# Nanobody edits against a Lentisphaerota acyltransferase

The target is an acyltransferase from a Lentisphaerota bacterium, possibly just one domain of it. Its binding site is mostly loops, with some helix and strand. The binder is a 112-residue nanobody, numbered sequentially rather than by an antibody scheme.

Target sequence: MWLLRWMGAGMAWGQKARNLCVQHYVAARLGQKGRGLSIGEGVKLLGPRHIRVGNDVTMAPFVILRAMTAYPWTQPPQTFSPEIVIGDNCFINRFSEISCVRRVVIGANTMIAQNCLIADHNHGYEDPQLSVRAQPLTAEGEVHIGADSWIGANCTIAGNVRVGRHCVIAAHSVVIHDIPDYSVAAGSPAKIIRQYDPADGVWRKMV

Starting nanobody: EVQLVESGGGLVQAGGSLRLSCVASGIIIEEDAMAWYRQPPGNERDWVATILEDVTNSADSVKGRFTVSRDNAKNTLYLQMNSLEPEDTATYYCWDKDDNIWGQGTLVTVSS

The predicted pose of the binder on its target:
């Protein structure tokens, strides 16, 4: 970022000072932030005033949070009032992206592993007379990921999807349907493979 | 302290060209959704052109004639207006959608 250039390059302690300045600049742009925020190198925020972050959140290097206020390819451009909410003690690992036009909520104590995509919208396609990019995004859904969950590496969670609390989504899964609380899901598209049965107090394999 | 200031408006003959500038201060516009709107006399504001990152789009009425761009080193948004028509007469506004900030506007008058 441009702040790093004004602090001067070429000194080891100067680089540490530039990194701290970048962290403070990124954090200052957020619509809300709690204490203990850790922001890695290369984190990119688009629409940061629409992003709210709780306490003790970590964003690893090259995470992208994109609160999109416009989709430029329609006539006129489709506009949005996005909101990204990240609960306390969440960890978003390297290269993961949240792309939001309406609402994405990540519950407390949730881990998002590397290279995930979380998007609350899809491209419209139903008008065969228009290029797909010229059609409005489907912006009627939201993504909610419950507290105490683990989203495995290289997952996609897209559309209008609720992943419940205490869920495990196995690596390389594509989640396009709701996942109940206390579930393990895997696959593309993801299916529930284990679920907690509160009546019996056990985790059951799903066939 | 945060503001957008448009300039470059004026009187021009039909078929002529103008380049509008919008200088941002107090914010960095590089990654923001930025737009040009215009308000013809006695009418509501109409969308003209939008830029987000490197992607641009413009209203059908100005497509091929108007080009939006930005210079991140100068923190400035531009609107290049070519082949101007009397219907292009309006006050042109710069808008930062992400910060929801409007400029004061610059008047463009296109004479026959």
């Amino acid at each position: 970022m441009w702040l790093l250039r004004w602090m001067g390059a070429g000194m080891a302690w100067g680089q540490k000072a530039r990194n701290l300045c970048v962290q403070h600049y990124v954090a200052a742009r957020l619509g809300q932030k709690g204490r203990g925020l850790s922001i890695g190198e290369g984190v990119k925020l688009l629409g940061p005033r629409h992003i709210r972050v709780g306490n003790d959140v970590t964003m690893a290097p090259f995470v992208i949070l994109r609160a999109m206020t416009a989709y430029p390819w329609t006539q006129p451009p489709q506009t949005f009032s996005p909101e990204i909410v990240i609960g306390d003690n969440c960890f978003i690992n390297r290269f993961s992206e949240i792309s939001c036009v309406r609402r994405v909520v990540i519950g407390a104590n949730t881990m998002i592993a590397q290279n995930c995509l979380i998007a609350d919208h899809n491209h419209g396609y139903e008008d065969p007379q228009l290029s797909v990019r010229a059609q409005p995004l489907t912006a009627e859904g939201e993504v909610h990921i419950g507290a105490d969950s683990w989203i495995g590496a290289n997952c996609t969670i897209a559309g209008n999807v609720r992943v419940g609390r205490h869920c495990v989504i196995a690596a390389h899964s594509v989640v396009i349907h709701d996942i109940p609380d206390y579930s393990v899901a895997a696959g593309s598209p993801a299916k529930i493979i284990r679920q907690y049965d509160p009546a019996d107090g056990v985790w059951r394999k799903m066939v | 302290e945060v503001q957008l200031v448009e300039s470059g408006g004026g009187l021009v003959q039909a078929g002529g060209s103008l380049r509008l500038s919008c200088v941002a201060s107090g914010i960095i516009i590089e990654e923001d959704a930025m737009a040009w709107y215009r308000q013809p006399p006695g009418n509501e504001r109409d969308w003209v052109a939008t830029i987000l990152e490197d992607v641009t789009n413009s209203a059908d009425s100005v497509k091929g004639r108007f080009t939006v761009s930005r210079d991140n080193a100068k923190n400035t948004l531009y609107l290049q207006m070519n082949s101007l028509e009397p219907e292009d007469t309006a006050t042109y506004y710069c808008w930062d959608k992400d910060d929801n900030i409007w400029g004061q506007g610059t008047l463009v008058t296109v004479s026959s």

The site includes target Y25 and R29 in helical structure, K44, L46 and R66 in strands, R49 and H50 in one loop, and a proline-rich stretch from T69 to T79.

All structures and effects on binding here come from computational prediction, not measurement. Each mutant is made from, and compared with, the best design so far, called the reference.

## 1. S58D

Binder S58, in CDR2, hydrogen bonds through its backbone to target Q75. The predicted outcome of S58D is a complex of about the same stability, so the starting design remains the reference. D58 keeps the bond, which needs no particular side chain, and binder N57 adds a hydrogen bond to Q75.

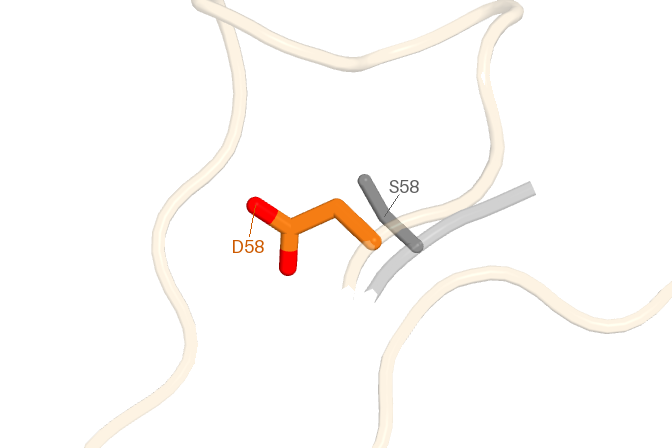
Close-up of S58D, with no target residue near enough to draw; in close-ups, the old side chain is gray, the new one orange and target residues blue. Dashes in these pictures mark polar contacts in a single prediction; the text goes by what most predictions agree on, which may be fewer bonds.

## 2. D98E

Binder D98, in CDR3, rests against and hydrogen bonds to target T69, while its backbone bonds to target R49. The thing to know about D98E is that it leaves the predicted interaction about as strong, and it is not kept.

The longer E98 forms a salt bridge with R49, lies against R49 and target H50, and hydrogen bonds to H50 and T69. Binder D32 also pairs with R49, but binder D99 stops packing against it. The rearrangement seems to bring no net gain.

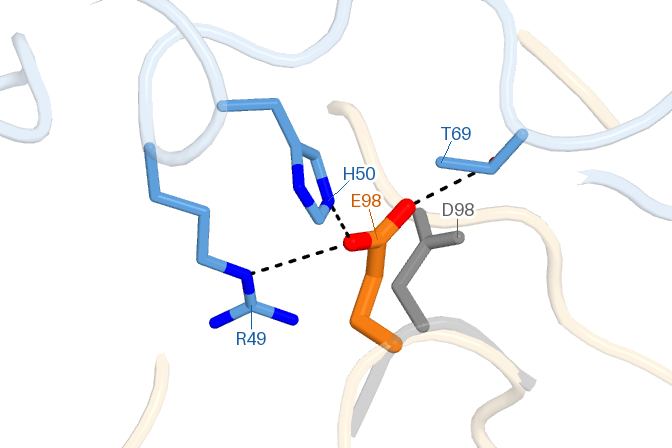
D98E with target R49, H50 and T69, the old binder overlaid on the new pose.

## 3. E31D

Binder E31, in CDR1, only grazes target K44, L45 and L46. With E31D, the binder is predicted to be tighter than the reference, and this mutant takes its place.

D31 forms a salt bridge with target R29, sits against L45 and L46, and makes a backbone-to-backbone hydrogen bond with target G47. The shorter side chain probably lets the loop settle closer while keeping its negative charge.

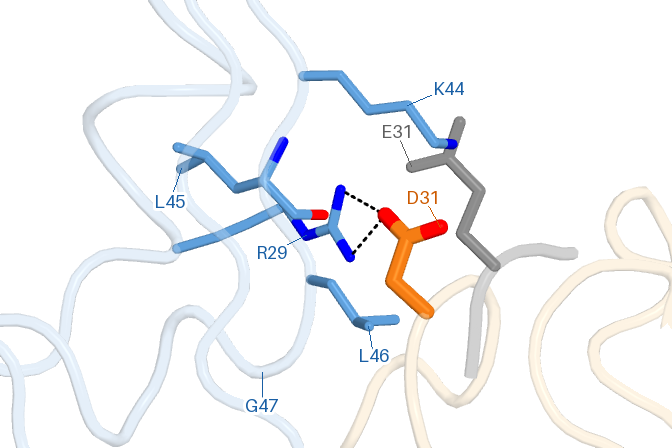
E31D with target R29, K44, L45, L46 and G47.

## 4. D99N

Binder D99, in CDR3, lies against target R49 and forms a salt bridge with it. The computed outcome of D99N is a more stable complex, and the edit joins the reference.

N99 still lies against R49, with a hydrogen bond replacing the salt bridge. The contacts alone do not explain the gain. One possibility is that a second negative charge beside binder D98 costs more than it returns.

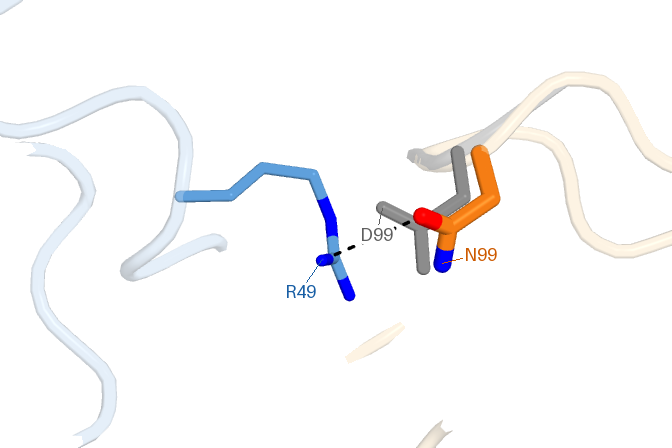
D99N with target R49.

## 5. N99S

Binder N99 now touches and hydrogen bonds to target R49. N99S has little effect on the predicted interaction, so the reference keeps N99.

S99 makes no consistent contact with the target. Binder D98 instead forms a salt bridge with R49 and leans on target H50, giving up target T69. This shift may compensate, and it suggests that being uncharged at position 99 matters more than any specific contact.

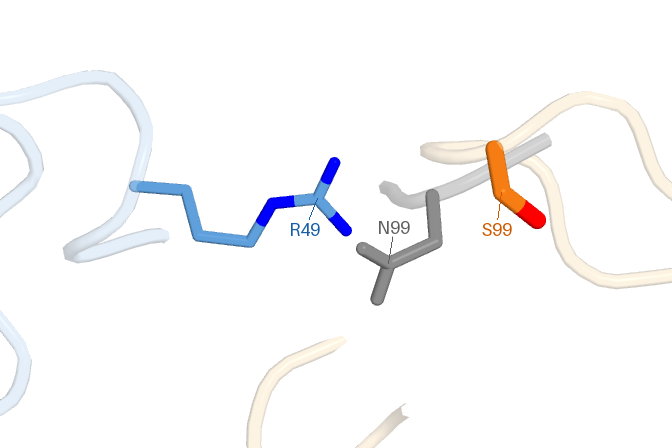
N99S with target R49.

## 6. T50S

Binder T50, in CDR2, sits against target P77. With T50S, the binder is expected to be far looser than the reference, and the edit is dropped.

The mutant has no reliably modelled binding mode, so its contacts cannot be read. Serine lacks threonine's methyl group, which may be needed to meet the proline ring or to support the nanobody's own surface.

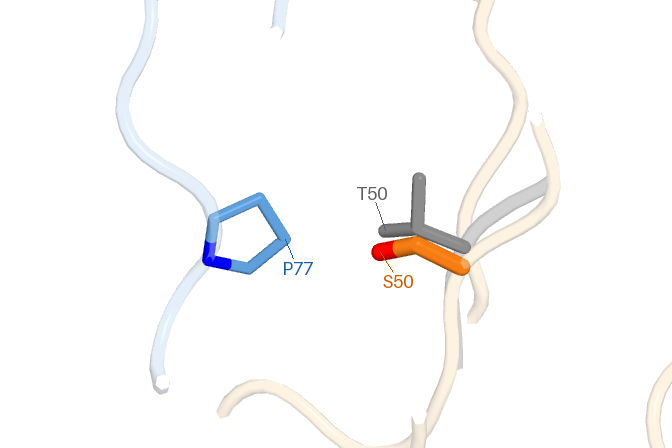
T50S with target P77.

## 7. N57V

Binder N57, in CDR2, hydrogen bonds to the backbone of target P72 and T74. The predicted outcome of N57V is a strongly destabilized complex, so N57 stays.

The nanobody cannot be placed on the target with confidence. Valine's side chain cannot hydrogen bond, which probably leaves the target's backbone groups without a partner.

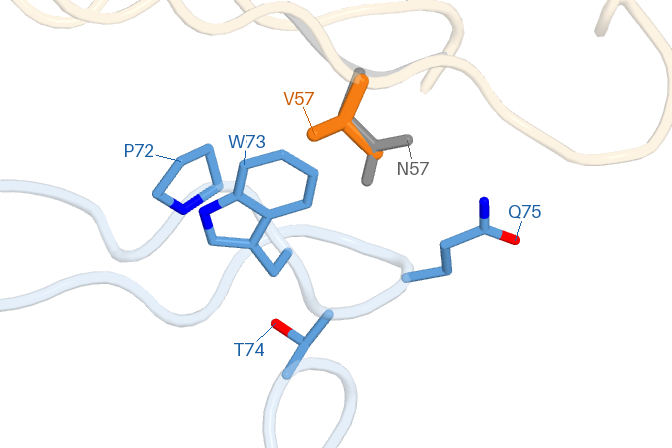
N57V with target P72, W73, T74 and Q75.

## 8. N57H

The same binder asparagine, bonded to the backbone of target P72 and T74, is changed to histidine. The thing to know about N57H is that it greatly weakens the predicted interaction, and it is not kept.

No dependable pose emerges. Histidine can hydrogen bond, but its ring is bulkier and positions its polar atoms differently, so polarity alone appears insufficient.

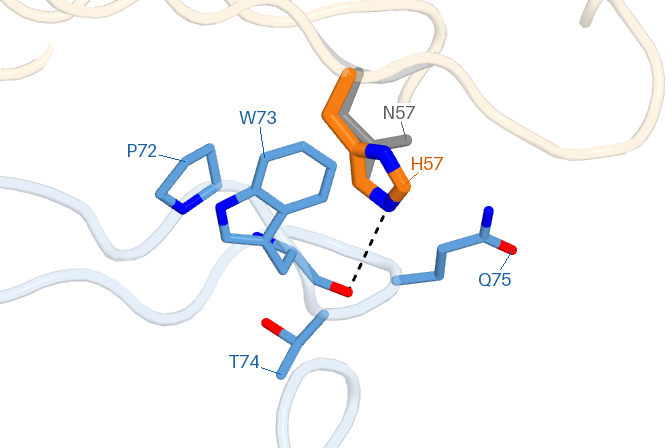
N57H with target P72, W73, T74 and Q75.

## 9. N57M

Methionine now replaces binder N57, the partner of the target backbone at P72 and T74. The mutant is predicted to bind far more loosely than the reference, which stands.

Its placement is again uncertain. Methionine is flexible but has no amide. Together, the three substitutions suggest that this spot needs both the size and the bonding geometry of asparagine.

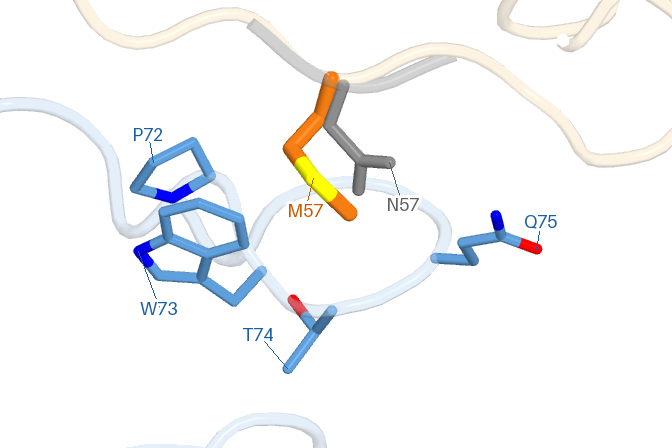
N57M with target P72, W73, T74 and Q75.

## 10. D98Q

In the current reference, binder D98 hydrogen bonds to target H50 and T69 and rests against T69. The computed outcome of D98Q is a much less stable complex, and D98 stays.

There is no trustworthy pose to inspect. Glutamine is about the size of the glutamate tolerated in mutant 2, so the likelier cause is loss of negative charge near target R49. The comparison is imperfect because D98E was tested while binder position 99 was also acidic.

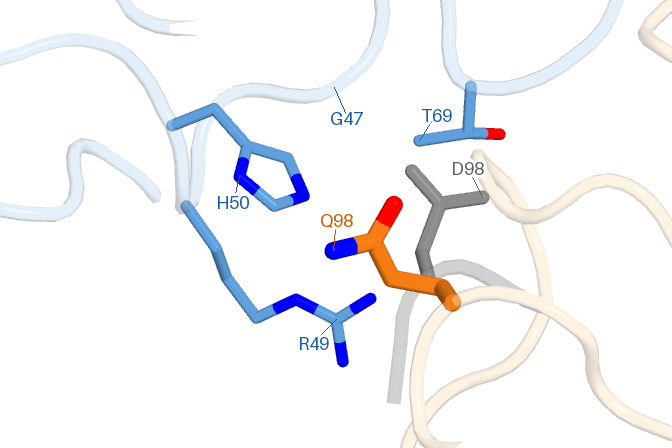
D98Q with target G47, R49, H50 and T69.

## 11. I28F

Binder I28, in CDR1, lies against target Y25. I28F leaves the predicted interaction essentially as it is, and the edit is not carried forward.

F28 only brushes Y25 and target R29. The ring gains no close fit with the tyrosine, and the lack of a penalty suggests that this contact contributes little.

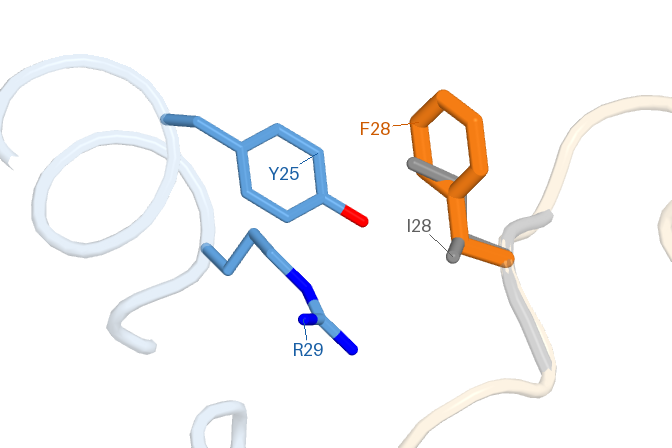
I28F with target Y25 and R29.

## 12. S58D

S58D returns, now in a reference carrying E31D and D99N, where binder S58 still bonds through its backbone to target Q75. This time the binder is predicted to be looser than the reference, so S58 stays.

D58 retains the backbone bond, and the contacts do not account for the loss. An edit that looks neutral in one design need not be neutral in another.

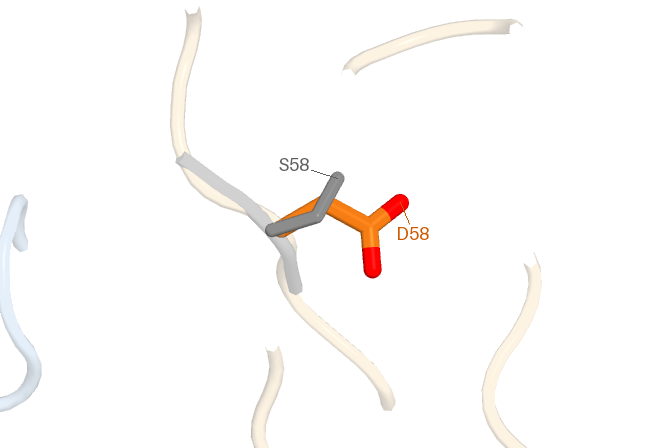
S58D, with no target residue near enough to draw.

## 13. D98L

Binder D98 touches target T69 and hydrogen bonds to it and to target H50. The predicted outcome of D98L is a severely destabilized complex, and the reference is unchanged.

No convincing binding mode is found. Leucine branches like aspartate but offers neither charge nor side-chain hydrogen bonds. Taken with D98E and D98Q, this points to a need for an acidic residue.

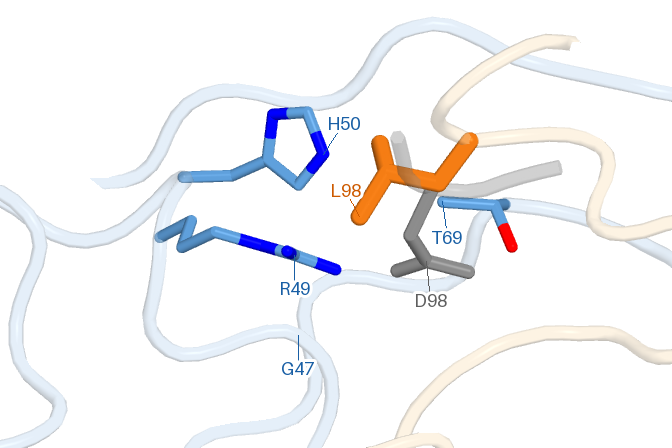
D98L with target G47, R49, H50 and T69.

## 14. L52V

Binder L52, in CDR2, sits against target L46. The thing to know about L52V is that it strengthens the predicted interaction, making this mutant the reference.

V52 keeps the contact with L46 and also meets target P72. A more compact hydrophobic side chain probably lets CDR2 nestle closer to the proline-rich loop.

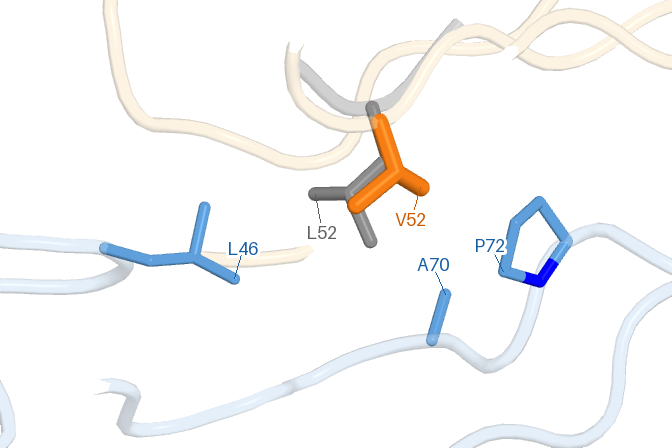
L52V with target L46, A70 and P72.

## 15. K97Q

Binder K97, in CDR3, lies along target T69 and T79 and hydrogen bonds to the backbone of target F80. With K97Q, the binder is expected to be tighter than the reference, and the edit is kept.

Q97 stays against T69 and bonds to its backbone instead. Binder D98 gains a backbone bond to target H50. CDR1 also adjusts: binder D31 packs against target L46 but loses its links to target R29 and G47, and binder E30 loses a hydrogen bond to target Y25. A shorter, neutral side chain may suit this arginine-bearing surface better, though so many shifts make the cause uncertain.

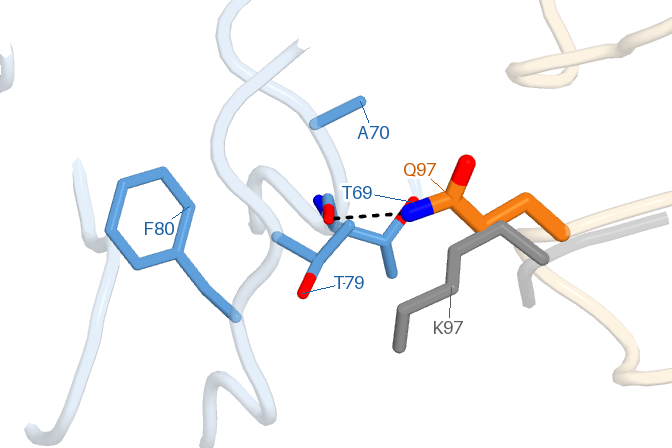
K97Q with target T69, A70, T79 and F80.

## 16. I28V

Binder I28 still rests on target Y25. The computed outcome of I28V is a complex about as stable as before, so I28 is retained.

V28 keeps the contact despite being smaller. As with I28F, this position seems tolerant of different hydrophobic shapes.

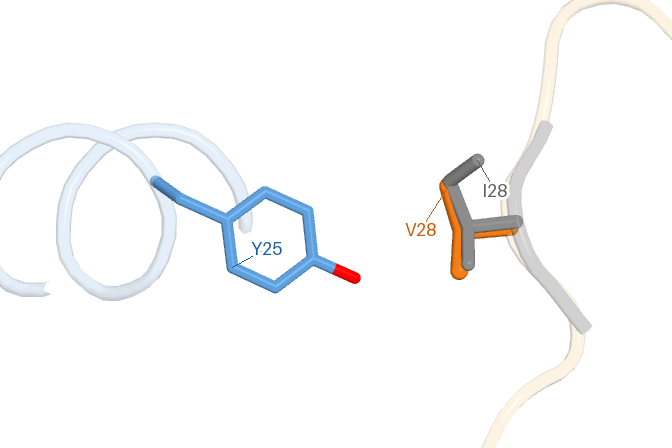
I28V with target Y25.

## The best design

The best design is mutant 15, which carries E31D, L52V, K97Q and D99N. It has a confidently modelled interface and is predicted to bind far better than the starting nanobody.

Final sequence: EVQLVESGGGLVQAGGSLRLSCVASGIIIEDDAMAWYRQPPGNERDWVATIVEDVTNSADSVKGRFTVSRDNAKNTLYLQMNSLEPEDTATYYCWDQDNNIWGQGTLVTVSS

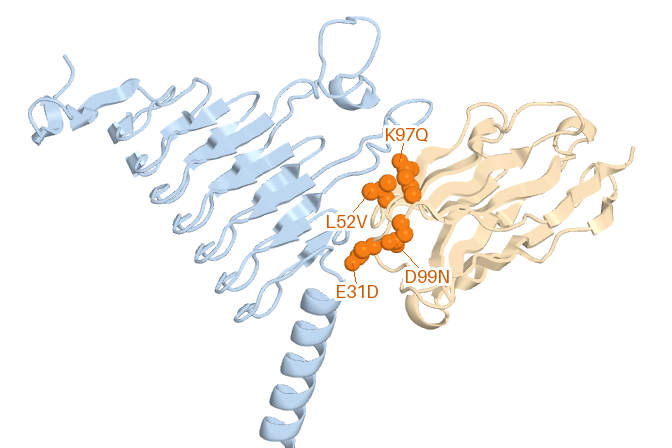
The whole final complex, with the target pale blue, the binder pale orange and side chains that differ from the start as orange spheres.

## What this target wants from a binder

The predictions favor a close fit to the target's proline-rich loop, with asparagine at binder position 57 bonding to the backbone of P72 and T74, threonine at 50 against P77, and a compact valine at 52 beside P72. Binder W47, V55 and D60 also contact this loop, and binder E53 forms salt bridges with target K44 and R66, but these positions are untested.

Around target R49, H50 and T69, the predictions favor an acidic residue at binder position 98 between neutral polar neighbors: glutamine at 97, and asparagine or serine at 99. In CDR1, aspartate is preferred to glutamate at 31, near target L46, while 28 accepts each hydrophobic residue tried.

They argue against valine, histidine or methionine at binder position 57, serine at 50, uncharged residues at 98 and, in the later background, aspartate at 58. Extra salt bridges are not a dependable guide, since both D99N and K97Q give one up while improving predicted binding.